# Nanobody variants against a DUF6985 domain-containing protein

The target is a DUF6985 domain-containing protein from Lachnospiraceae.

Target sequence: MNKIKMNIWGRDFDLPVMIKQFKGKEITDVQKDAVEKFVTCEKVVNEVKDDVEKYVIKNGLKDTGMDSVDNIFKYVIPKTISVPKAKKRVVAIMCNFKFDMEHGLAIVFEDEKLKKIGPQDIVL

Starting nanobody, numbered sequentially rather than by an antibody scheme: QLQLVESGGGLVQAGGSMRLSCAASGSVSGYVMGWHRQAPGKQRELVAAIFKRGTNYDDSVKGRFTISRDNTKNTVYLQMNSLKVEDTAVYYCARYGLFNSNSYYWGQGTQVTVSS

This is the structural model for those sequences.
Amino acid sequence: MNKIKMNIWGRDFDLPVMIKQFKGKEITDVQKDAVEKFVTCEKVVNEVKDDVEKYVIKNGLKDTGMDSVDNIFKYVIPKTISVPKAKKRVVAIMCNFKFDMEHGLAIVFEDEKLKKIGPQDIVL
Amino acid sequence: QLQLVESGGGLVQAGGSMRLSCAASGSVSGYVMGWHRQAPGKQRELVAAIFKRGTNYDDSVKGRFTISRDNTKNTVYLQMNSLKVEDTAVYYCARYGLFNSNSYYWGQGTQVTVSS
């Protein structure tokens, strides 16, 4: 199983890579390029910590009476990397999310830049 | 196990050039290969990476450094031009654990020192 090793927000992860593949079709060159380039994106992933914290506050934490994140890993745990079939290089870090364990959280990157943060089903 | 051995480091004046080599005991073809560096008191950082269909560079080295490889010699290179004192670091070669392997491999490093 392909894995990407990355230090994310001060913790080491060894994340399985799930490349979307339809029956009878090969993964695309765009998907391969997305995975290869993402291996070198540790800096980009770490730079979006504040954006993820804002999402956590907006989507759960503020309802508990708190307005800041003291330890992001109380709320967000990276689990896998998803690579959908797309025209552009898209990679998402799929995470457990304390305030929505059913739908989780996805940090979506397009062409090695943050595109959006939302429930995991935004990455289909 | 794959061995990566860096060479070509040393002392160079600011503004000068240097070429690092990374000899691999196995194939570099079809793998993502990279150069990282670690300055004293700093975290190891990516400098440059080479993929099947492209390259990537840290912003601090763009236009000055060039990564390349020779698949027949199983060797990866880093050409460093217009060197700055800030480029002083131990430089490490890496082969990333993707598609063809689950293991990441690192060399032992080569020192580059840029004097003013």

Every structure and binding outcome here is computed, and nothing has been measured.

## CDR2, CDR1 and the acidic side of the target helix

Bearing the R53G substitution, the binder is predicted to bind less strongly than the starting design. Arg53, in CDR2, lies against the target's Asp29 and Asp33 and forms salt bridges with them. Glycine offers neither charge nor reach, and the variant cannot be placed reliably on the target. The start remains the working design.

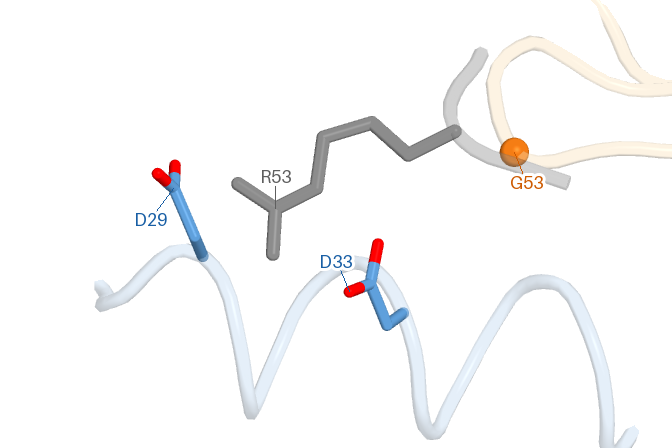
R53G beside target Asp29 and Asp33, with the old side chain in gray, the new residue in orange and target residues in blue. Only one of the repeated predictions is pictured each time, with dashes for its possible hydrogen bonds; the text follows the consensus of the predictions, so the two can differ.

The binder carrying V32D is expected to underperform the working design. Val32 of CDR1 rests against the target's Glu36, and with aspartate there no dependable binding mode emerges. Repulsion between neighboring carboxylates is the likely cause, and valine stays.

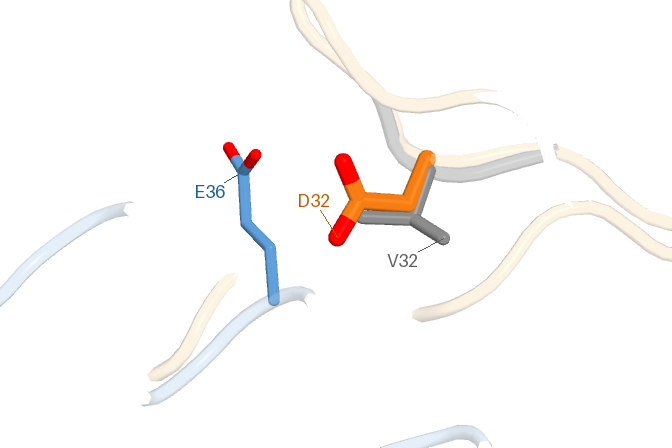
V32D laid onto the earlier design's pose, with target Glu36.

For R53Y, the predicted effect is unfavorable. Tyrosine is large and can donate a hydrogen bond, but it cannot replace arginine's salt bridges to target Asp29 and Asp33, and the binder's placement becomes uncertain. Taken with the glycine result, this suggests that charge matters more than bulk here.

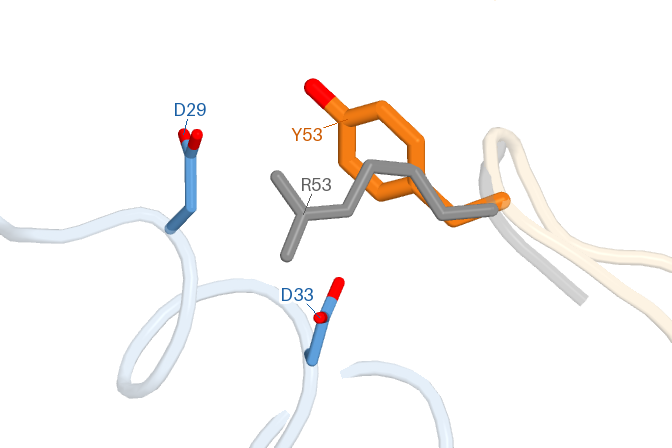
R53Y with target Asp29 and Asp33.

## CDR3 between the target's N-terminus and helix

Set against the working design, the N102D variant is about the same in computed binding. Asn102 of CDR3 only grazes target Met1 and Asn2, and aspartate makes no lasting contact, so there seems little to lose. Elsewhere, binder Asn56 settles against target Thr40. The change is not carried forward.

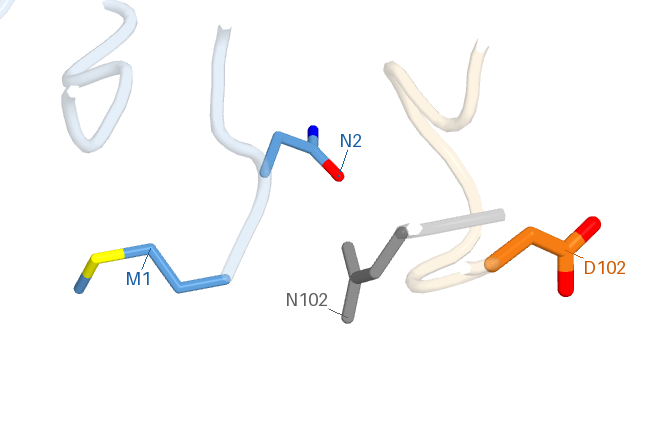
N102D with target Met1 and Asn2.

With L98V, the binder is predicted to bind more strongly. Leu98 of CDR3 touches Val35, Glu36 and Val39 on the target helix, whereas valine keeps only Val39, so the contacts alone do not explain the gain. Perhaps the shorter, beta-branched side chain fits with less strain while remaining hydrophobic. This becomes the working design.

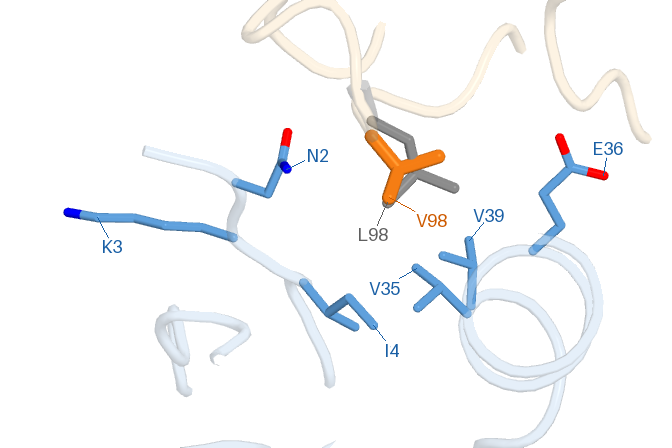
L98V among target Asn2, Lys3, Ile4, Val35, Glu36 and Val39.

## CDR2 and CDR3 along the helix face

The design carrying R53K outperforms the working design in modelled binding. Binder Arg53 forms salt bridges with target Asp29 and Asp33, while lysine merely brushes target Lys37, which hardly accounts for an improvement. Unlike glycine and tyrosine, though, lysine preserves a positive charge near the acidic patch, and it may be easier to accommodate than arginine. The change is kept.

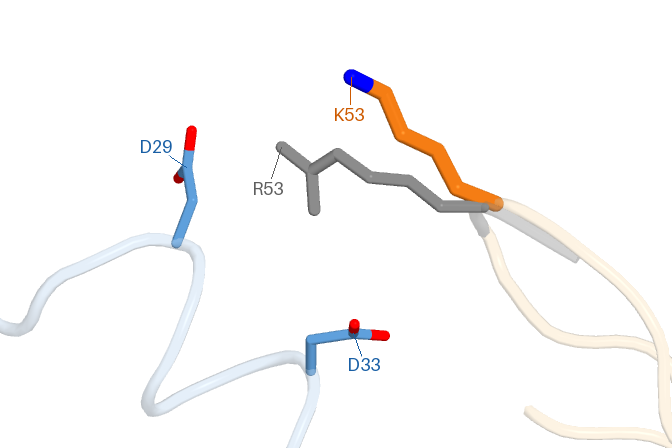
R53K with target Asp29 and Asp33.

The prediction for F51S is strongly unfavorable. Phe51 of CDR2 lies across target Glu36, Lys37 and Thr40, where its ring can cover the nonpolar parts of these polar side chains. Serine is probably too small and polar for that job, and the variant finds no convincing position on the target.

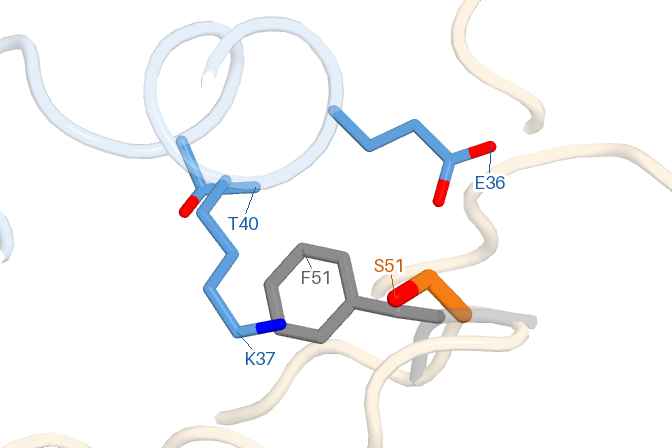
F51S laid onto the earlier design's pose, with target Glu36, Lys37 and Thr40.

Compared with the working design, the V98L variant has inferior predicted binding. Leucine again reaches target Val35 and Glu36 as well as Val39, but the binder's neighboring Phe99 loses its contact with Glu36. The longer side chain may be competing with that ring for room on the helix. Valine is retained.

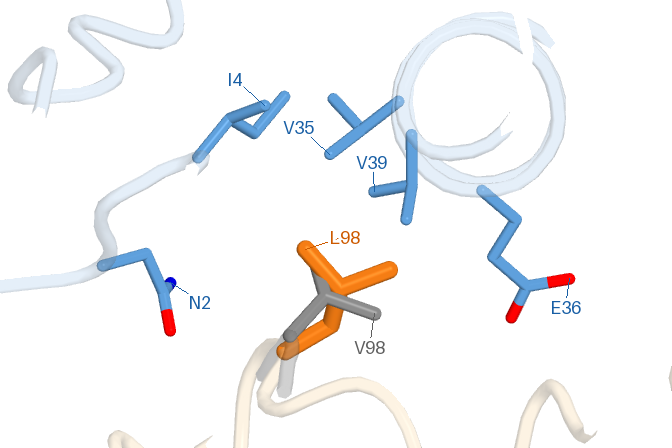
V98L among target Asn2, Ile4, Val35, Glu36 and Val39.

Bearing A49L, the binder is expected to bind far less strongly. Ala49 of CDR2 sits against target Thr40, and with leucine the complex no longer has a well-defined arrangement. I read this as a tight spot, with room for a methyl group but not a long, branched side chain.

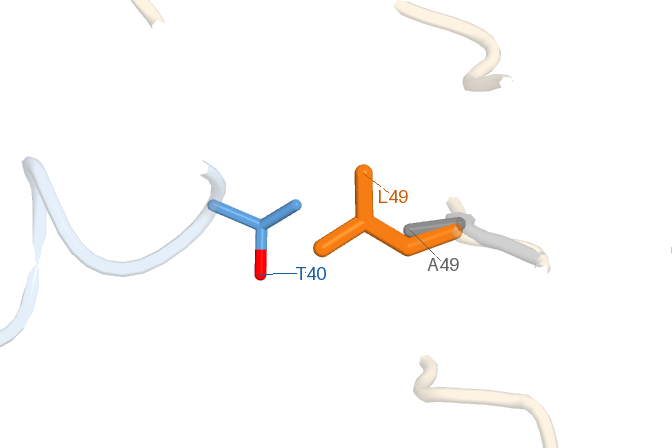
A49L laid onto the earlier design's pose, with target Thr40.

The binder carrying K52S is predicted to outperform the working design. Lys52 of CDR2 makes only glancing contact with target Glu36, whereas serine hydrogen-bonds to it through both backbone and side chain. Next door, binder Lys53 gains a salt bridge to target Asp29 and a backbone hydrogen bond to target Lys37. The small hydroxyl side chain seems to let the loop seat more closely, and K52S joins L98V+R53K in the working design.

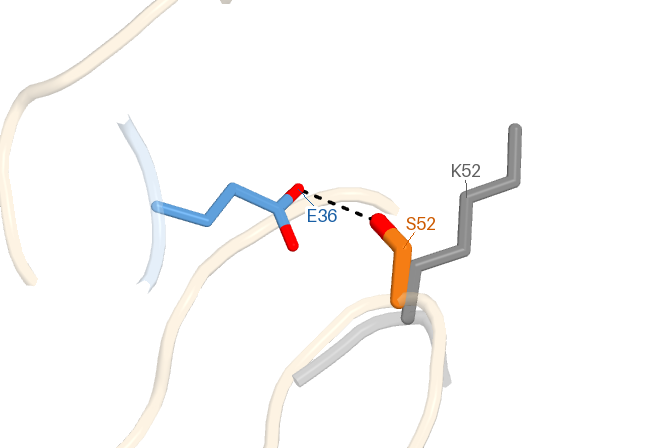
K52S with target Glu36.

For D58W, the computed effect is unfavorable. Asp58 of CDR2 forms a salt bridge with target Lys43, and tryptophan, for all its surface, finds no consistent partner. Binder Lys53 also loses its backbone hydrogen bond to target Lys37, and binder Phe99 its contact with target Ile27. The charge pair may therefore help to orient the whole nanobody.

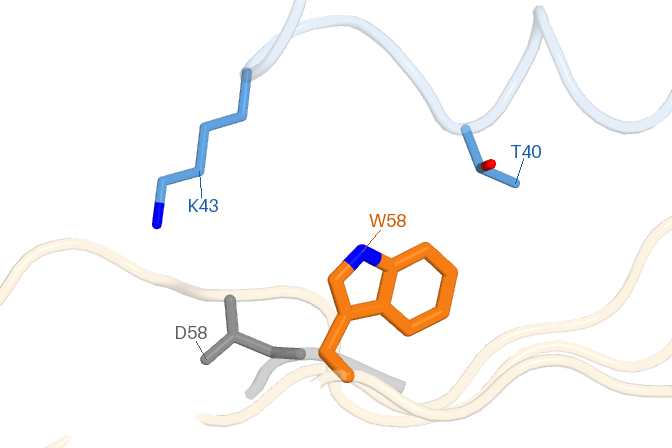
D58W with target Thr40 and Lys43.

When A49L is set against the current working design, its predicted binding is again far inferior. Binder Ala49 now only skims target Thr40, yet leucine still leaves the complex without a reliable geometry. A residue with little contact can matter, probably because being small lets its neighbors approach the target.

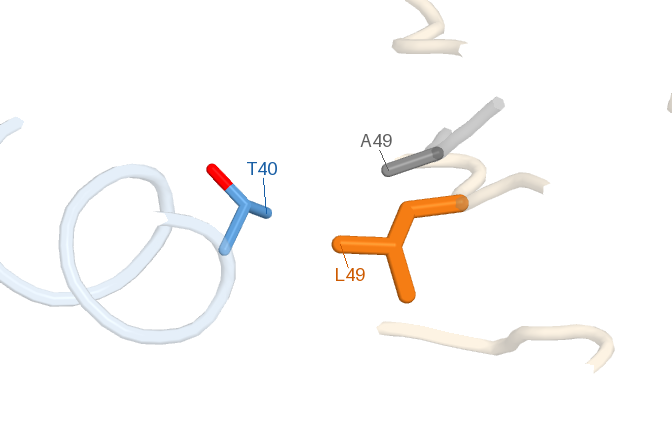
A49L with target Thr40.

## Aromatic side chains at the target's strand and helix

With the Y104E substitution, the binder is predicted to bind with roughly unchanged strength. Tyr104 of CDR3 leans on target Lys5 and hydrogen-bonds to its backbone, while glutamate scarcely reaches that residue. Either those contacts contribute little, or a loose attraction to the lysine offsets their loss. The working design keeps tyrosine.

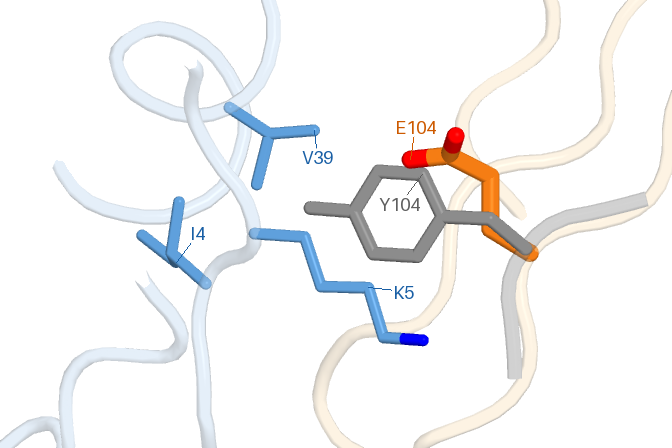
Y104E with target Ile4, Lys5 and Val39.

The design carrying F51G falls far short of the working design in modelled binding. Glycine removes the binder ring that spans target Glu36, Lys37 and Thr40, and no trustworthy placement remains. Added backbone flexibility could contribute, but the similar result with serine points to the missing ring.

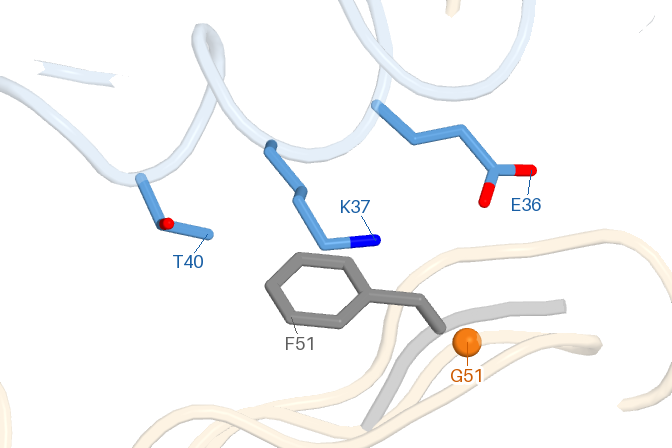
F51G laid onto the earlier design's pose, with target Glu36, Lys37 and Thr40.

Y96L is predicted to be strongly unfavorable. Tyr96 of CDR3 covers target Val39 and Thr40, and leucine holds only Val39. The loop's other contacts shift too: binder Val98 picks up target Ile4 and Val35, and binder Tyr104 meets target Val39. Meanwhile, binder Phe99 loses its backbone hydrogen bond to target Asn2 and its contact with Glu36, and binder Lys53 loses its backbone bond to target Lys37. The tyrosine plausibly keeps CDR3 in register, which the new hydrophobic contacts do not make up for.

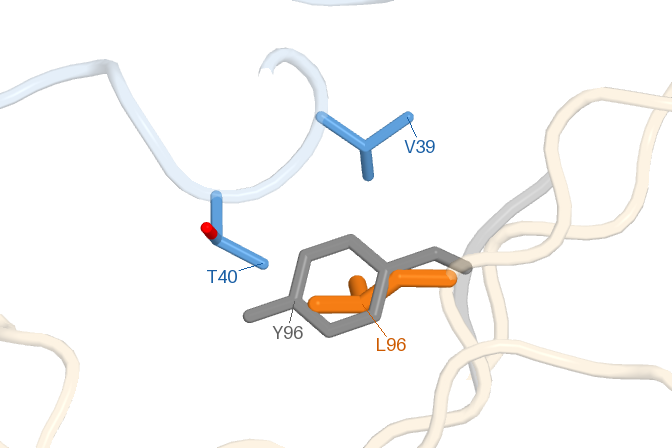
Y96L with target Val39 and Thr40.

Set against the working design that now includes Ser52, the F51S variant is once more far inferior in computed binding. Without the ring over target Glu36, Lys37 and Thr40, the binder's position is again unresolved. The hydrogen bonds available to binder Ser52 apparently cannot stand in for that packing.

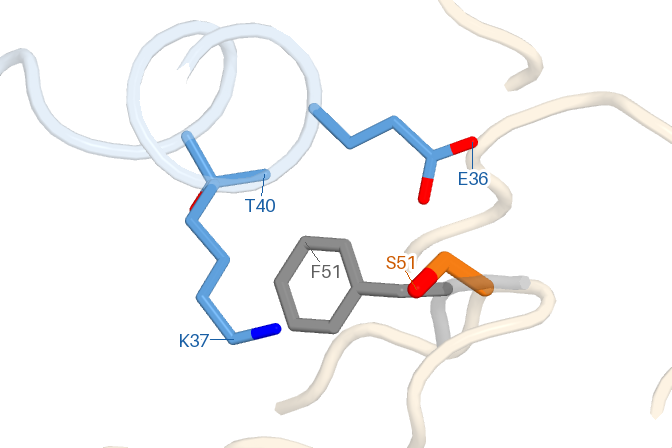
F51S overlaid on the earlier design's pose, with target Glu36, Lys37 and Thr40.

## The loops around target Asn2 and Glu36

Bearing V98F, the binder is predicted to bind less strongly. Valine touches target Val39, whereas phenylalanine turns to target Asn2, Lys3, Ile4, Val17, Ile19 and Val35. Its backbone also hydrogen-bonds to Asn2, while binder Phe99 loses that same bond. As with leucine, a larger residue here seems to gain contacts at its neighbor's expense.

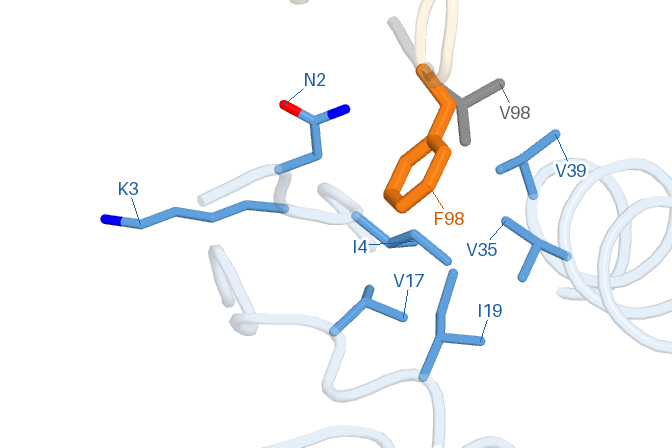
V98F among target Asn2, Lys3, Ile4, Val17, Ile19, Val35 and Val39.

The binder carrying S52D is expected to underperform the working design by a wide margin. Binder Ser52 hydrogen-bonds to target Glu36, and aspartate replaces its hydroxyl donor with a negative charge facing another. The variant has no reliable binding mode, most likely because of that repulsion.

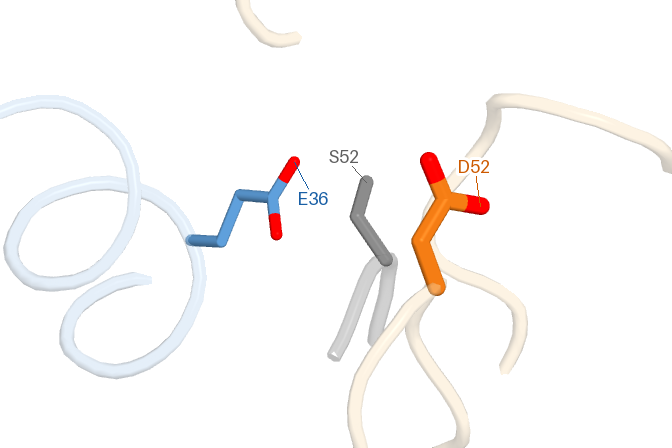
S52D with target Glu36.

For F99V, the predicted effect is strongly unfavorable. Phe99 of CDR3 nestles among target Asn2, Ile19, Ile27, Lys32, Val35 and Glu36, with its backbone hydrogen-bonded to Asn2. Valine only grazes Asn2 and Ile19, apparently too short to fill this pocket. Binder Lys53 also loses its salt bridge to target Asp29 and its backbone bond to target Lys37, suggesting that the ring steadies CDR2 as well.

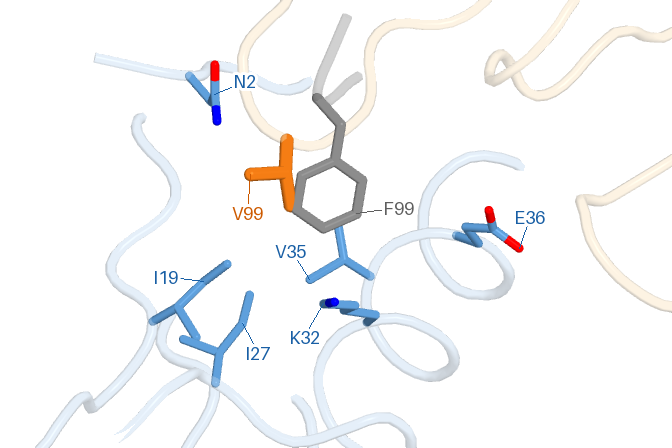
F99V among target Asn2, Ile19, Ile27, Lys32, Val35 and Glu36.

## The whole interface

The best design overall carries K52S+R53K+L98V, and its predicted binding is far better than that of the start, with a confidently modelled interface.

Final sequence: QLQLVESGGGLVQAGGSMRLSCAASGSVSGYVMGWHRQAPGKQRELVAAIFSKGTNYDDSVKGRFTISRDNTKNTVYLQMNSLKVEDTAVYYCARYGVFNSNSYYWGQGTQVTVSS

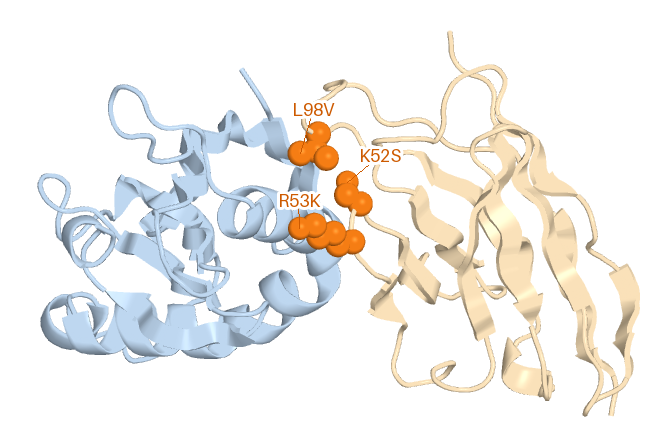
The final complex, with the target in pale blue, the binder in pale orange and the side chains changed by K52S+R53K+L98V as orange spheres.

The predictions favor a binder that lays aromatic side chains along the target helix. Binder Phe51 covers target Glu36, Lys37 and Thr40, binder Tyr96 covers target Val39 and Thr40, and binder Phe99 fills the pocket between the helix and target Asn2, Ile19 and Ile27. Every smaller replacement tried at these positions carries a large predicted cost. Beside the rings, compact binder residues do best: alanine at 49, valine at 98, and at 52 a serine that can hydrogen-bond to target Glu36.

Around this core, the predictions favor complementary charges. Binder position 53 prefers a positive residue near target Asp29, with lysine ahead of arginine, and binder Asp58 pairs with target Lys43. Binder positions 102 and 104 each tolerate the acidic residue tried, without benefit. The changes to avoid are trimming the core aromatics, adding bulk at 49 or 98, removing the charge at 53 or 58, and placing an aspartate at 32 or 52, where it faces the target's Glu36.